User: How can a small helical binder satisfy a site that mixes positively charged side chains with aromatic and aliphatic surfaces? My target is known simply as a cytoplasmic protein, and this may be one domain of it.

Target: MQTFLPYADFEKTAKCLDWRRLGNQRVEAMLIIKNLEGERDSWYHHPAVQMWRGYIDALKLYFNVISKEWEHRGFEHNLGYYDVDSEQMEFPPWLGDELFHKSHKSNLLRKDPDFYSQYGWDVPADLDYVWPIEQNR

Starting minibinder: QKELTYNEIVDISDEILDLANEAFKMTDEDFVRFQSLLSKFDSKALIQMYEYIEALAANGPRPKSTEELEAMLAFAKRLIEQQ

Modelled complex:
């Protein structure tokens, strides 16, 4: 479970993801939103859920941007869209952290080096994910 | 039984979801791989992975074969019930 963010800019992130990551991120973001809203009882508290707590509207925007790119690539999208006011939106404080975004680039490059090498990211392919919250694992 | 780190959970779950996205071309070897990967999770992670696979089955790319997704869900449910 991860909301991939090689960039702080959600549109730039969506445009760079491979089709498998892009498709999965729609479903993952939706399930995180449902957990934060209490619609699903997750017995497993993952830092990927907790890092968006207090910033659910920003995550809804992430979902909308990811989903628009999915449709732009010609895929069917049946999950709908959230209604959000992006002009008055608060973003999480970890968004834009260089080490955080570098760790996501590193992990995408490790997962699919043939695809992600096209972006010329100057990062090693062996970094651990940076989690912006304290974790017990 | 070694407890998985959150980094390991991301990588294992990502591979499981890739298998689910392409379930229409899943080989017997791919299904054995899926079973091996899913068996690494504890009960909380198994329930979360079931929710993911269920959501992909309902809302993912139009699958050409739902039988493989149903088999994946059935196996995950059996593992959860064995906890």
């Amino acid at each position: 479970m991860q909301t991939f963010l090689p960039y702080a800019d959600f549109e730039k992130t969506a445009k760079c993801l491979d089709w498998r990551r892009l498709g999965n991120q729609r479903v993952e973001a939706m399930l995180i939103i449902k957990n934060l809203e209490g619609e699903r009882d997750s017995w497993y508290h993952h830092p990927a859920v907790q890092m968006w707590r207090g910033y659910i509207d920003a995550l809804k925007l992430y979902f909308n941007v990811i989903s628009k790119e999915w449709e732009h690539r010609g895929f069917e999208h049946n999950l709908g869209y959230y209604d959000v006011d992006s002009e008055q939106m608060e973003f999480p404080p970890w968004l834009g952290d260089e080490l955080f975004h570098k760790s996501h680039k590193s992990n995408l490059l490790r997962k699919d080096p043939d695809f992600y090498s096209q972006y010329g990211w100057d990062v090693p392919a062996d970094l651990d994910y940076v989690w912006p919250i304290e974790q017990n694992r | 039984q070694k407890e998985l780190t959150y980094n390991e959970i991301v990588d294992i779950s990502d591979e499981i979801l890739d298998l689910a996205n392409e379930a229409f071309k899943m080989t017997d070897e791919d299904f054995v791989r899926f079973q091996s990967l899913l068996s690494k999770f504890d009960s909380k992670a198994l329930i979360q992975m079931y929710e993911y696979i269920e959501a992909l089955a309902a809302n993912g790319p139009r699958p050409k074969s739902t039988e493989e997704l149903e088999a994946m869900l059935a196996f995950a449910k059996r593992l959860i019930e064995q906890q």

Expert: It has to pair charges and cover nonpolar surface in one geometry. The starting design approaches mainly with helices 1 and 3. The structures are computed, so every effect on binding is a prediction, not a measurement. Each candidate is built on and compared with the baseline, the best design so far.

User: What's the binding outcome of Y6P?

Expert: A large predicted reduction. In helix 1, binder Y6 nestles against target H46, P47, W131, Q135 and R137. With proline, no reliable binding arrangement emerges, plausibly because the ring is gone and the helix is disturbed.

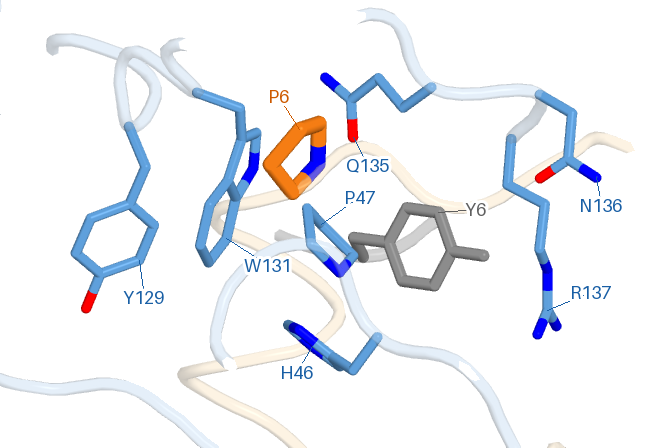
Y6P laid onto the baseline pose, old side chain gray and new orange, with target residues including H46, P47 and W131 in blue. Dashes in these pictures mark polar contacts in a single prediction; some don't hold up in repeat predictions, and the text doesn't count them.

User: How does I9T fare against the baseline?

Expert: About equally in the prediction, so it is not kept. This helix 1 isoleucine only grazes target M1, H46 and R137. Threonine hydrogen-bonds to H46, perhaps just repaying the cost of shedding water.

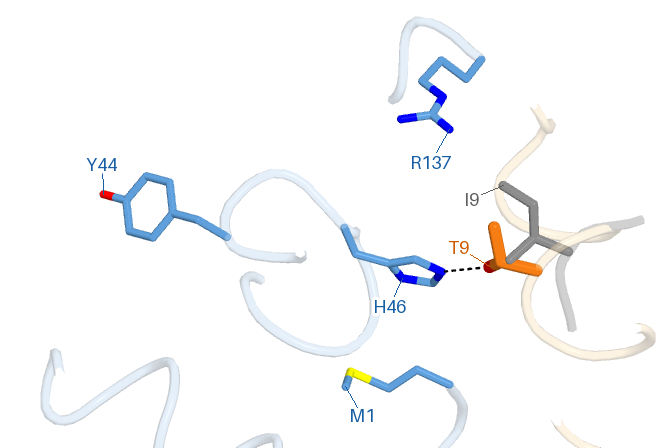
I9T beside target M1, H46 and R137.

User: What's the verdict on I47Q?

Expert: Neutral, with predicted binding unchanged. Neither side chain at this helix 3 position keeps hold of the target, and isoleucine stays.

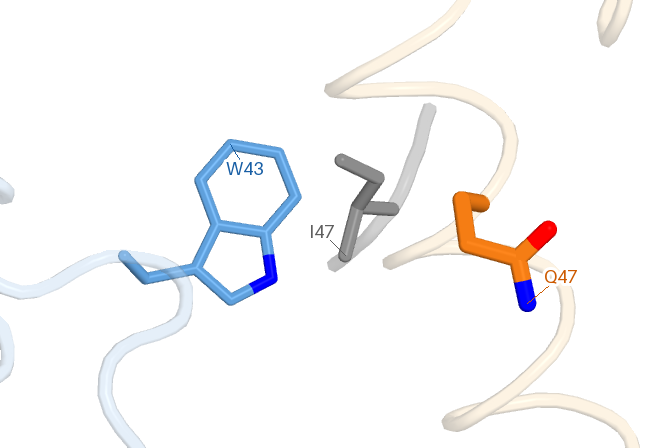
I47Q with target W43.

User: What does N59Q do to binding?

Expert: No meaningful shift is predicted. In helix 3, binder N59 rests on target L79. Glutamine keeps that contact and hydrogen-bonds to the backbone of target N78, without earning a place in the baseline.

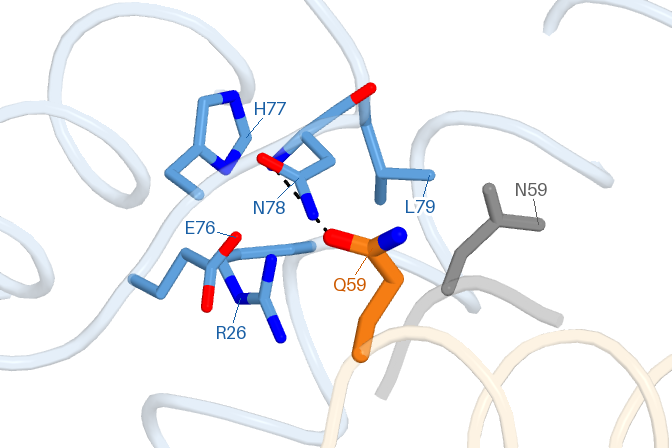
N59Q near target N78 and L79.

User: How does V10I/D11E/D18E compare?

Expert: It is predicted to fare worse. All three sit in helix 1, and the binder shifts. Position 10 trades target Q2 and Y129 for H46 and P47, keeping W131. Binder D11's salt bridges to target R110 and K111 vanish, as does D18's to target R21. Preserving charge evidently need not preserve pairing, though no single replacement can be blamed.

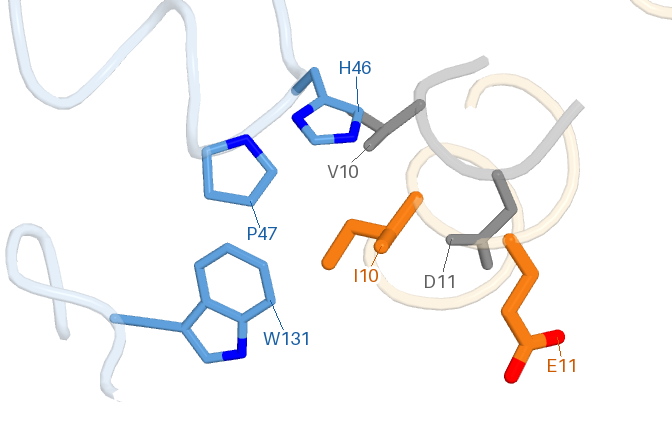
V10I/D11E near target H46, P47 and W131, with the old binder laid onto the new pose.

User: What's the verdict on D11V/S13E/L56K?

Expert: Strongly unfavourable, with much weaker predicted binding. Binder E13 adds a hydrogen bond to target H46, and K56 in helix 3 pairs with target E28. But valine cannot bridge to target R110 and K111, and as the binder moves, its Y6 leaves target W131. The losses seem to outweigh the gains.

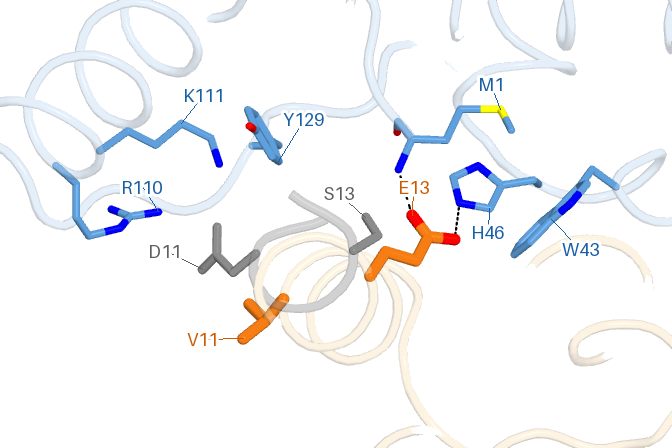
S13E/D11V with target M1, H46, R110 and K111.

User: What's the outcome of E3Q/L17D/K44S?

Expert: A large reduction in modelled binding. Binder loop residue 3 loses its salt bridge to target R137, while S44 in helix 3 only brushes the target. In helix 1, L17 lies against target N24; aspartate hydrogen-bonds there and pairs with target K111, but sits near the like-charged E28. The binder shifts, costing its Y6 and N7 some packing.

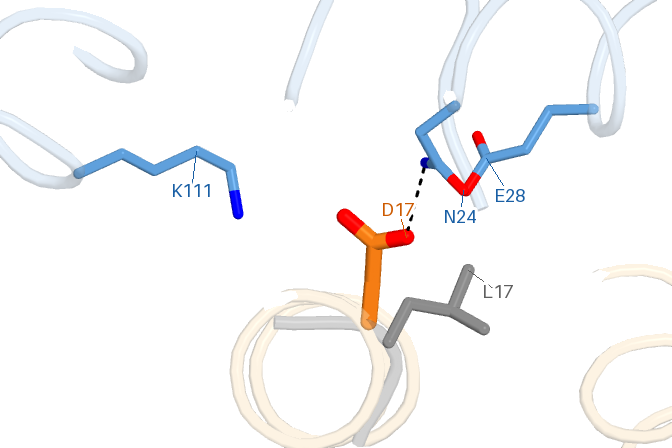
L17D near target N24, E28 and K111, with the old binder laid onto the new pose.

User: How does D11N/I47F/N59S fare?

Expert: About equally, by prediction, so the baseline stands. Binder N11 replaces the salt bridges with a hydrogen bond to target K111, F47 meets target S42, and S59 still touches target L79. A neutral residue of aspartate's size may suffice at position 11, unless the other replacements compensate.

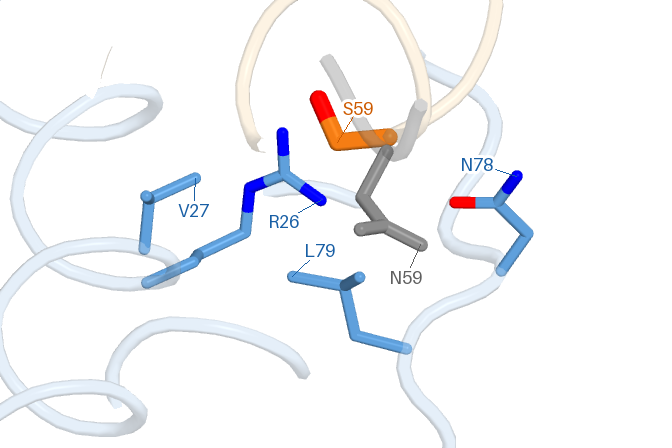
N59S near target R26, N78 and L79.

User: And the verdict on D14E/D18T/D42I?

Expert: Unfavourable, with far weaker binding expected. In the baseline, helix 1 residues D14 and D18 pair with target K111 and R21 respectively, while loop residue D42 has no lasting partner. The candidate cannot be placed reliably, so disrupted charge pairing is only a plausible explanation.

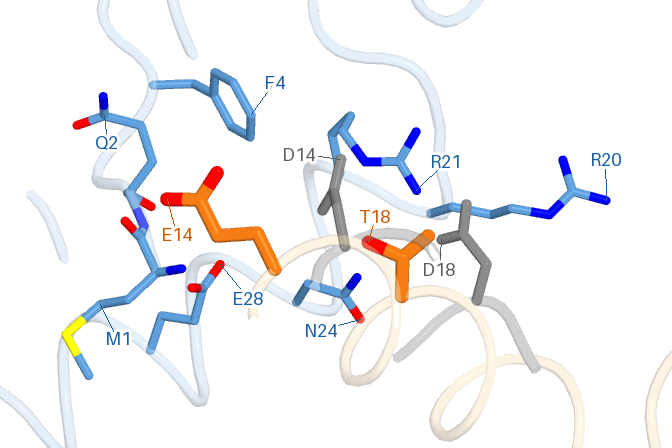
D14E/D18T laid onto the baseline pose, near target F4, R20, R21 and E28.

User: What's the binding outcome of V10Y/N59Y/R62Y?

Expert: A predicted reduction. Each tyrosine finds partners: Y10 hydrogen-bonds to target N107, Y59 reaches target M30, and Y62, in a loop, meets target W19 and R20. Yet the binder moves, position 10 leaves target Y129 and W131, and binder D11 loses target R110. The added bulk may not fit the original arrangement.

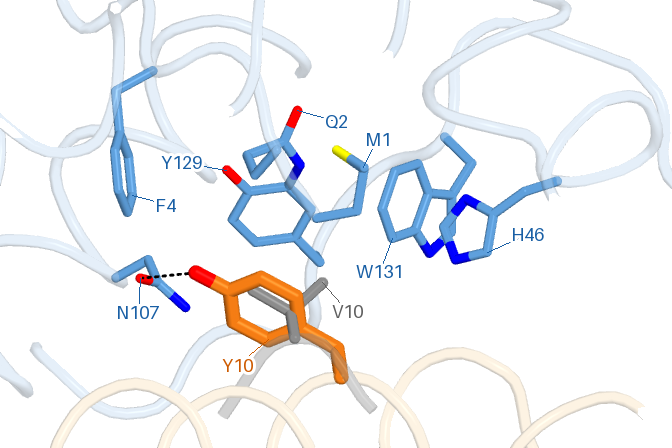
V10Y among target Q2, N107, Y129 and W131.

User: Briefly, how does A55L fare?

Expert: It fares better in the prediction and becomes the baseline. Alanine in helix 3 scarcely reaches target V27 and M30, whereas leucine settles against V27, probably filling spare space. Binder I9 also gains contact with target H46, and binder E51 with target L31.

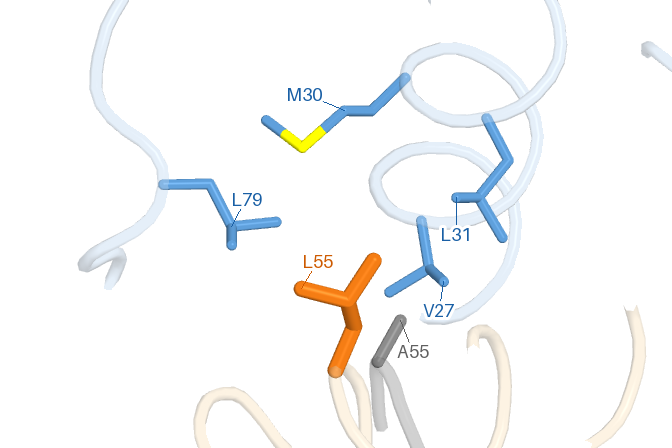
A55L facing target V27, M30 and L31.

User: What's the verdict on K44R/L55N/N59T?

Expert: Neutral in predicted binding, so it is set aside. Along helix 3, position 44 loses a salt bridge to target D41, T59 hydrogen-bonds to target R26, and N55 lies against target V27 and M30. That hints that position 55 need not be hydrophobic.

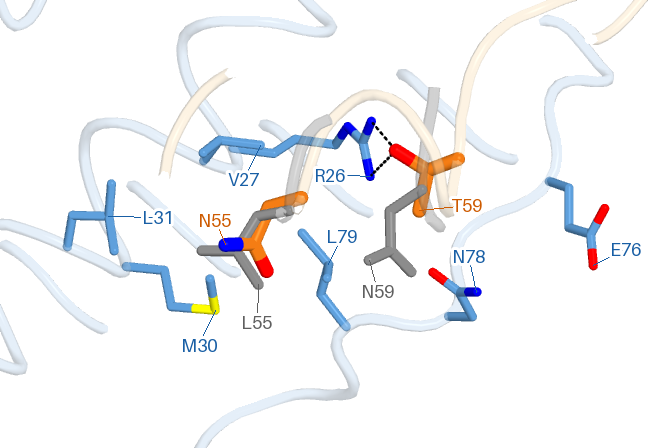
N59T/L55N with target R26, V27, M30 and L79.

User: What comes of D42P?

Expert: A reduction in predicted binding. Neither residue in this loop holds the target, so direct contacts don't explain it. Binder I9 loses target H46, possibly through a change in backbone shape.

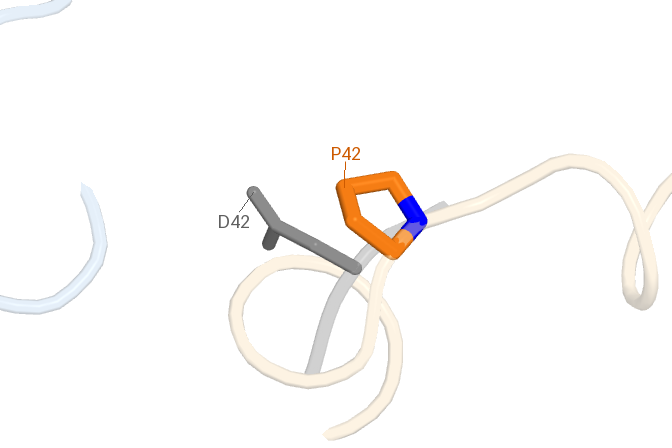
D42P, with no target residue close enough to draw.

User: How does S13E/K44E/Y52L compare with the baseline?

Expert: It is predicted to fare better, and all three replacements carry forward. Binder E13 keeps serine's hydrogen bond to the target M1 backbone and reaches W43, despite the target's nearby E28. Binder E44 gives up target D41 and S42. In helix 3, L52 exchanges tyrosine's contacts with target M1, V27 and L31 for W43, retaining E28. The credit cannot be divided among them.

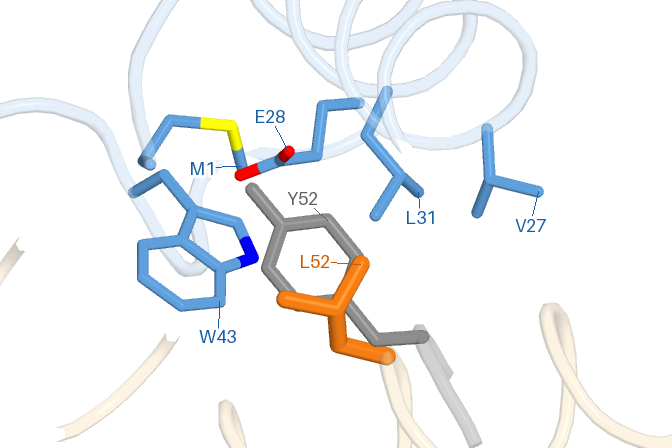
Y52L among target M1, E28, L31 and W43.

User: What's the verdict on E22G?

Expert: Unfavourable, with weaker modelled binding. This loop glutamate leans on target W19 and R20 and forms a salt bridge with the arginine. Glycine has no side chain to do either and may also loosen the loop.

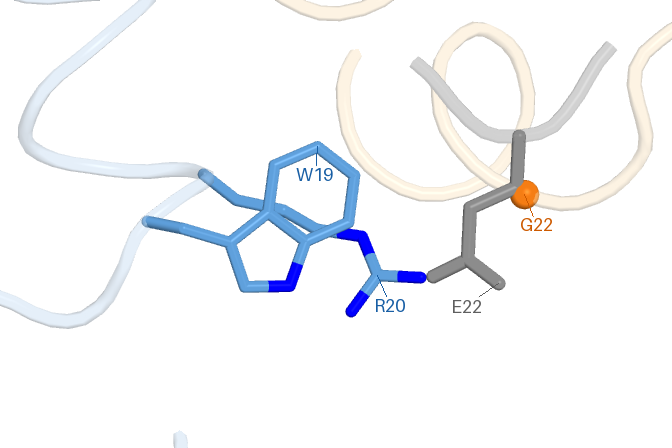
E22G beside target W19 and R20.

User: What's the binding outcome of D14E/E51A/L55F?

Expert: A large predicted reduction. Binder residue 14 switches from target K111 to R21, A51 in helix 3 forfeits the salt bridge to target R40, and F55 trades target L31 for L79. Binder E3 and L4 also lose their bonds to target R137. Both candidates containing D14E fall far in the predictions, but neither isolates it.

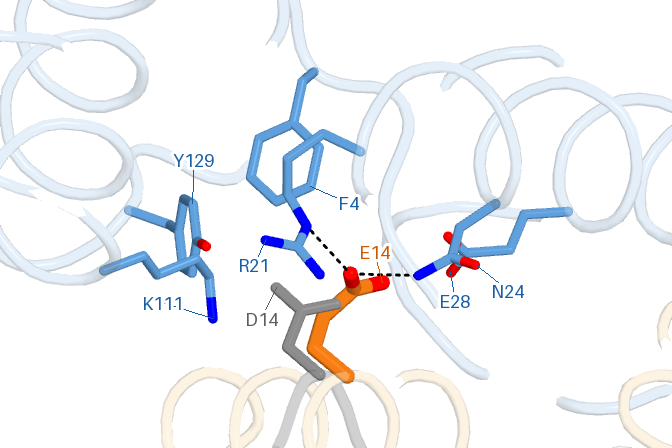
D14E with target F4, R21, E28 and K111.

User: How does L4W fare?

Expert: Worse, by prediction. Binder L4, in the opening loop, hydrogen-bonds to target R137 through its backbone. With tryptophan, that bond disappears, and binder E3 and T5 let go of R137 too. A bulky side chain can apparently disturb even a backbone contact.

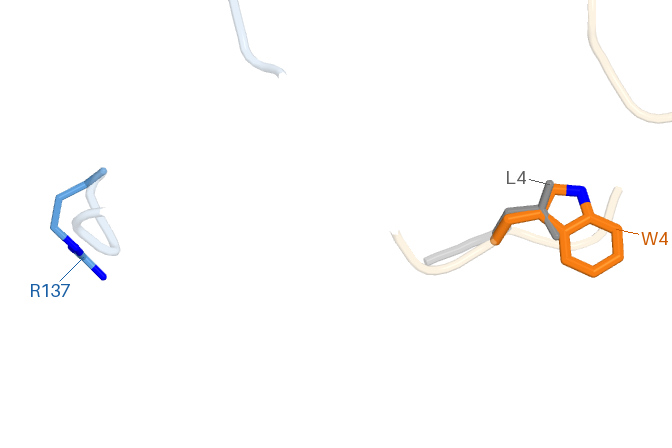
L4W near target R137.

User: What's the verdict on D11E alone?

Expert: Unfavourable, with weaker binding expected. Aspartate bridges target R110 and K111, while glutamate keeps only R110, and binder E3 and L4 lose target R137. The extra methylene probably misplaces the charge.

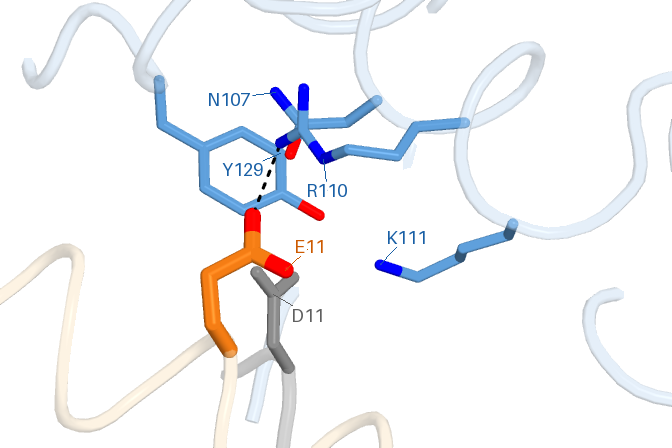
D11E beside target R110 and K111.

User: What's the binding outcome of L55E?

Expert: A predicted improvement, making it the baseline. Glutamate keeps leucine's contacts with target V27 and L31, adds M30, and forms a salt bridge with target R40. Its methylenes likely cover the nonpolar patch while its charged tip meets the arginine. Elsewhere, binder D42 pairs with target R137, and binder E51 hydrogen-bonds to target W43.

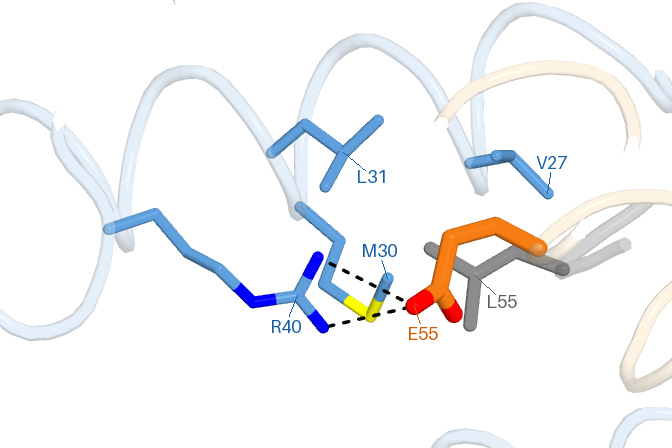
L55E with target V27, M30, L31 and R40.

User: Which design is best overall?

Expert: The one carrying S13E/K44E/Y52L/A55E, which is predicted to bind far better than the start and has a confidently modelled interface.

Its sequence: QKELTYNEIVDIEDEILDLANEAFKMTDEDFVRFQSLLSKFDSEALIQMYELIEELAANGPRPKSTEELEAMLAFAKRLIEQQ

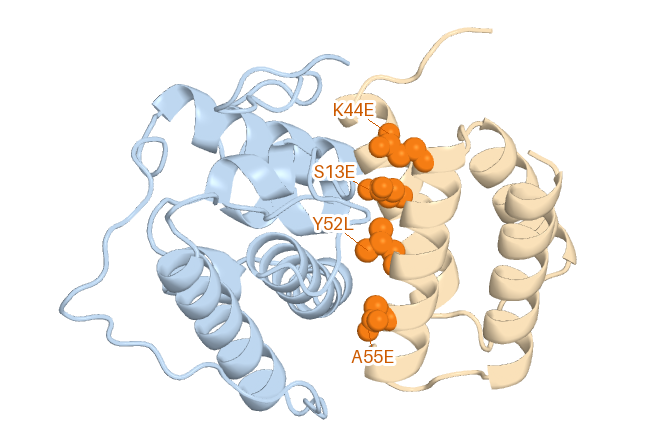
The final complex, target pale blue and binder pale orange, with side chains that differ from the start as orange spheres.

User: What does this target want from a binder?

Expert: The predictions favour precisely placed acids around a few packing contacts. On helix 1, that means aromatic Y6 and compact V10 against target W131, with N7 hydrogen-bonding to it. Binder D11 suits target R110 and K111 better than glutamate does. Aspartates at 14 and 18 also look worth keeping, though that evidence comes from combined replacements. In the binder's loops, E22 pairs with target R20, while E3 and the L4 backbone hold target R137.

On helix 3, the predictions favour glutamate at 55, long enough to cover target V27, M30 and L31 and to join binder E51 at target R40. Binder E13, E44 and L52 are supported only as a set, while positions 9, 47 and 59 tolerate some change. The predictions argue against proline at 6 or 42, tryptophan at 4, glycine at 22, and combinations that gain new contacts by pulling helix 1 away from its existing partners.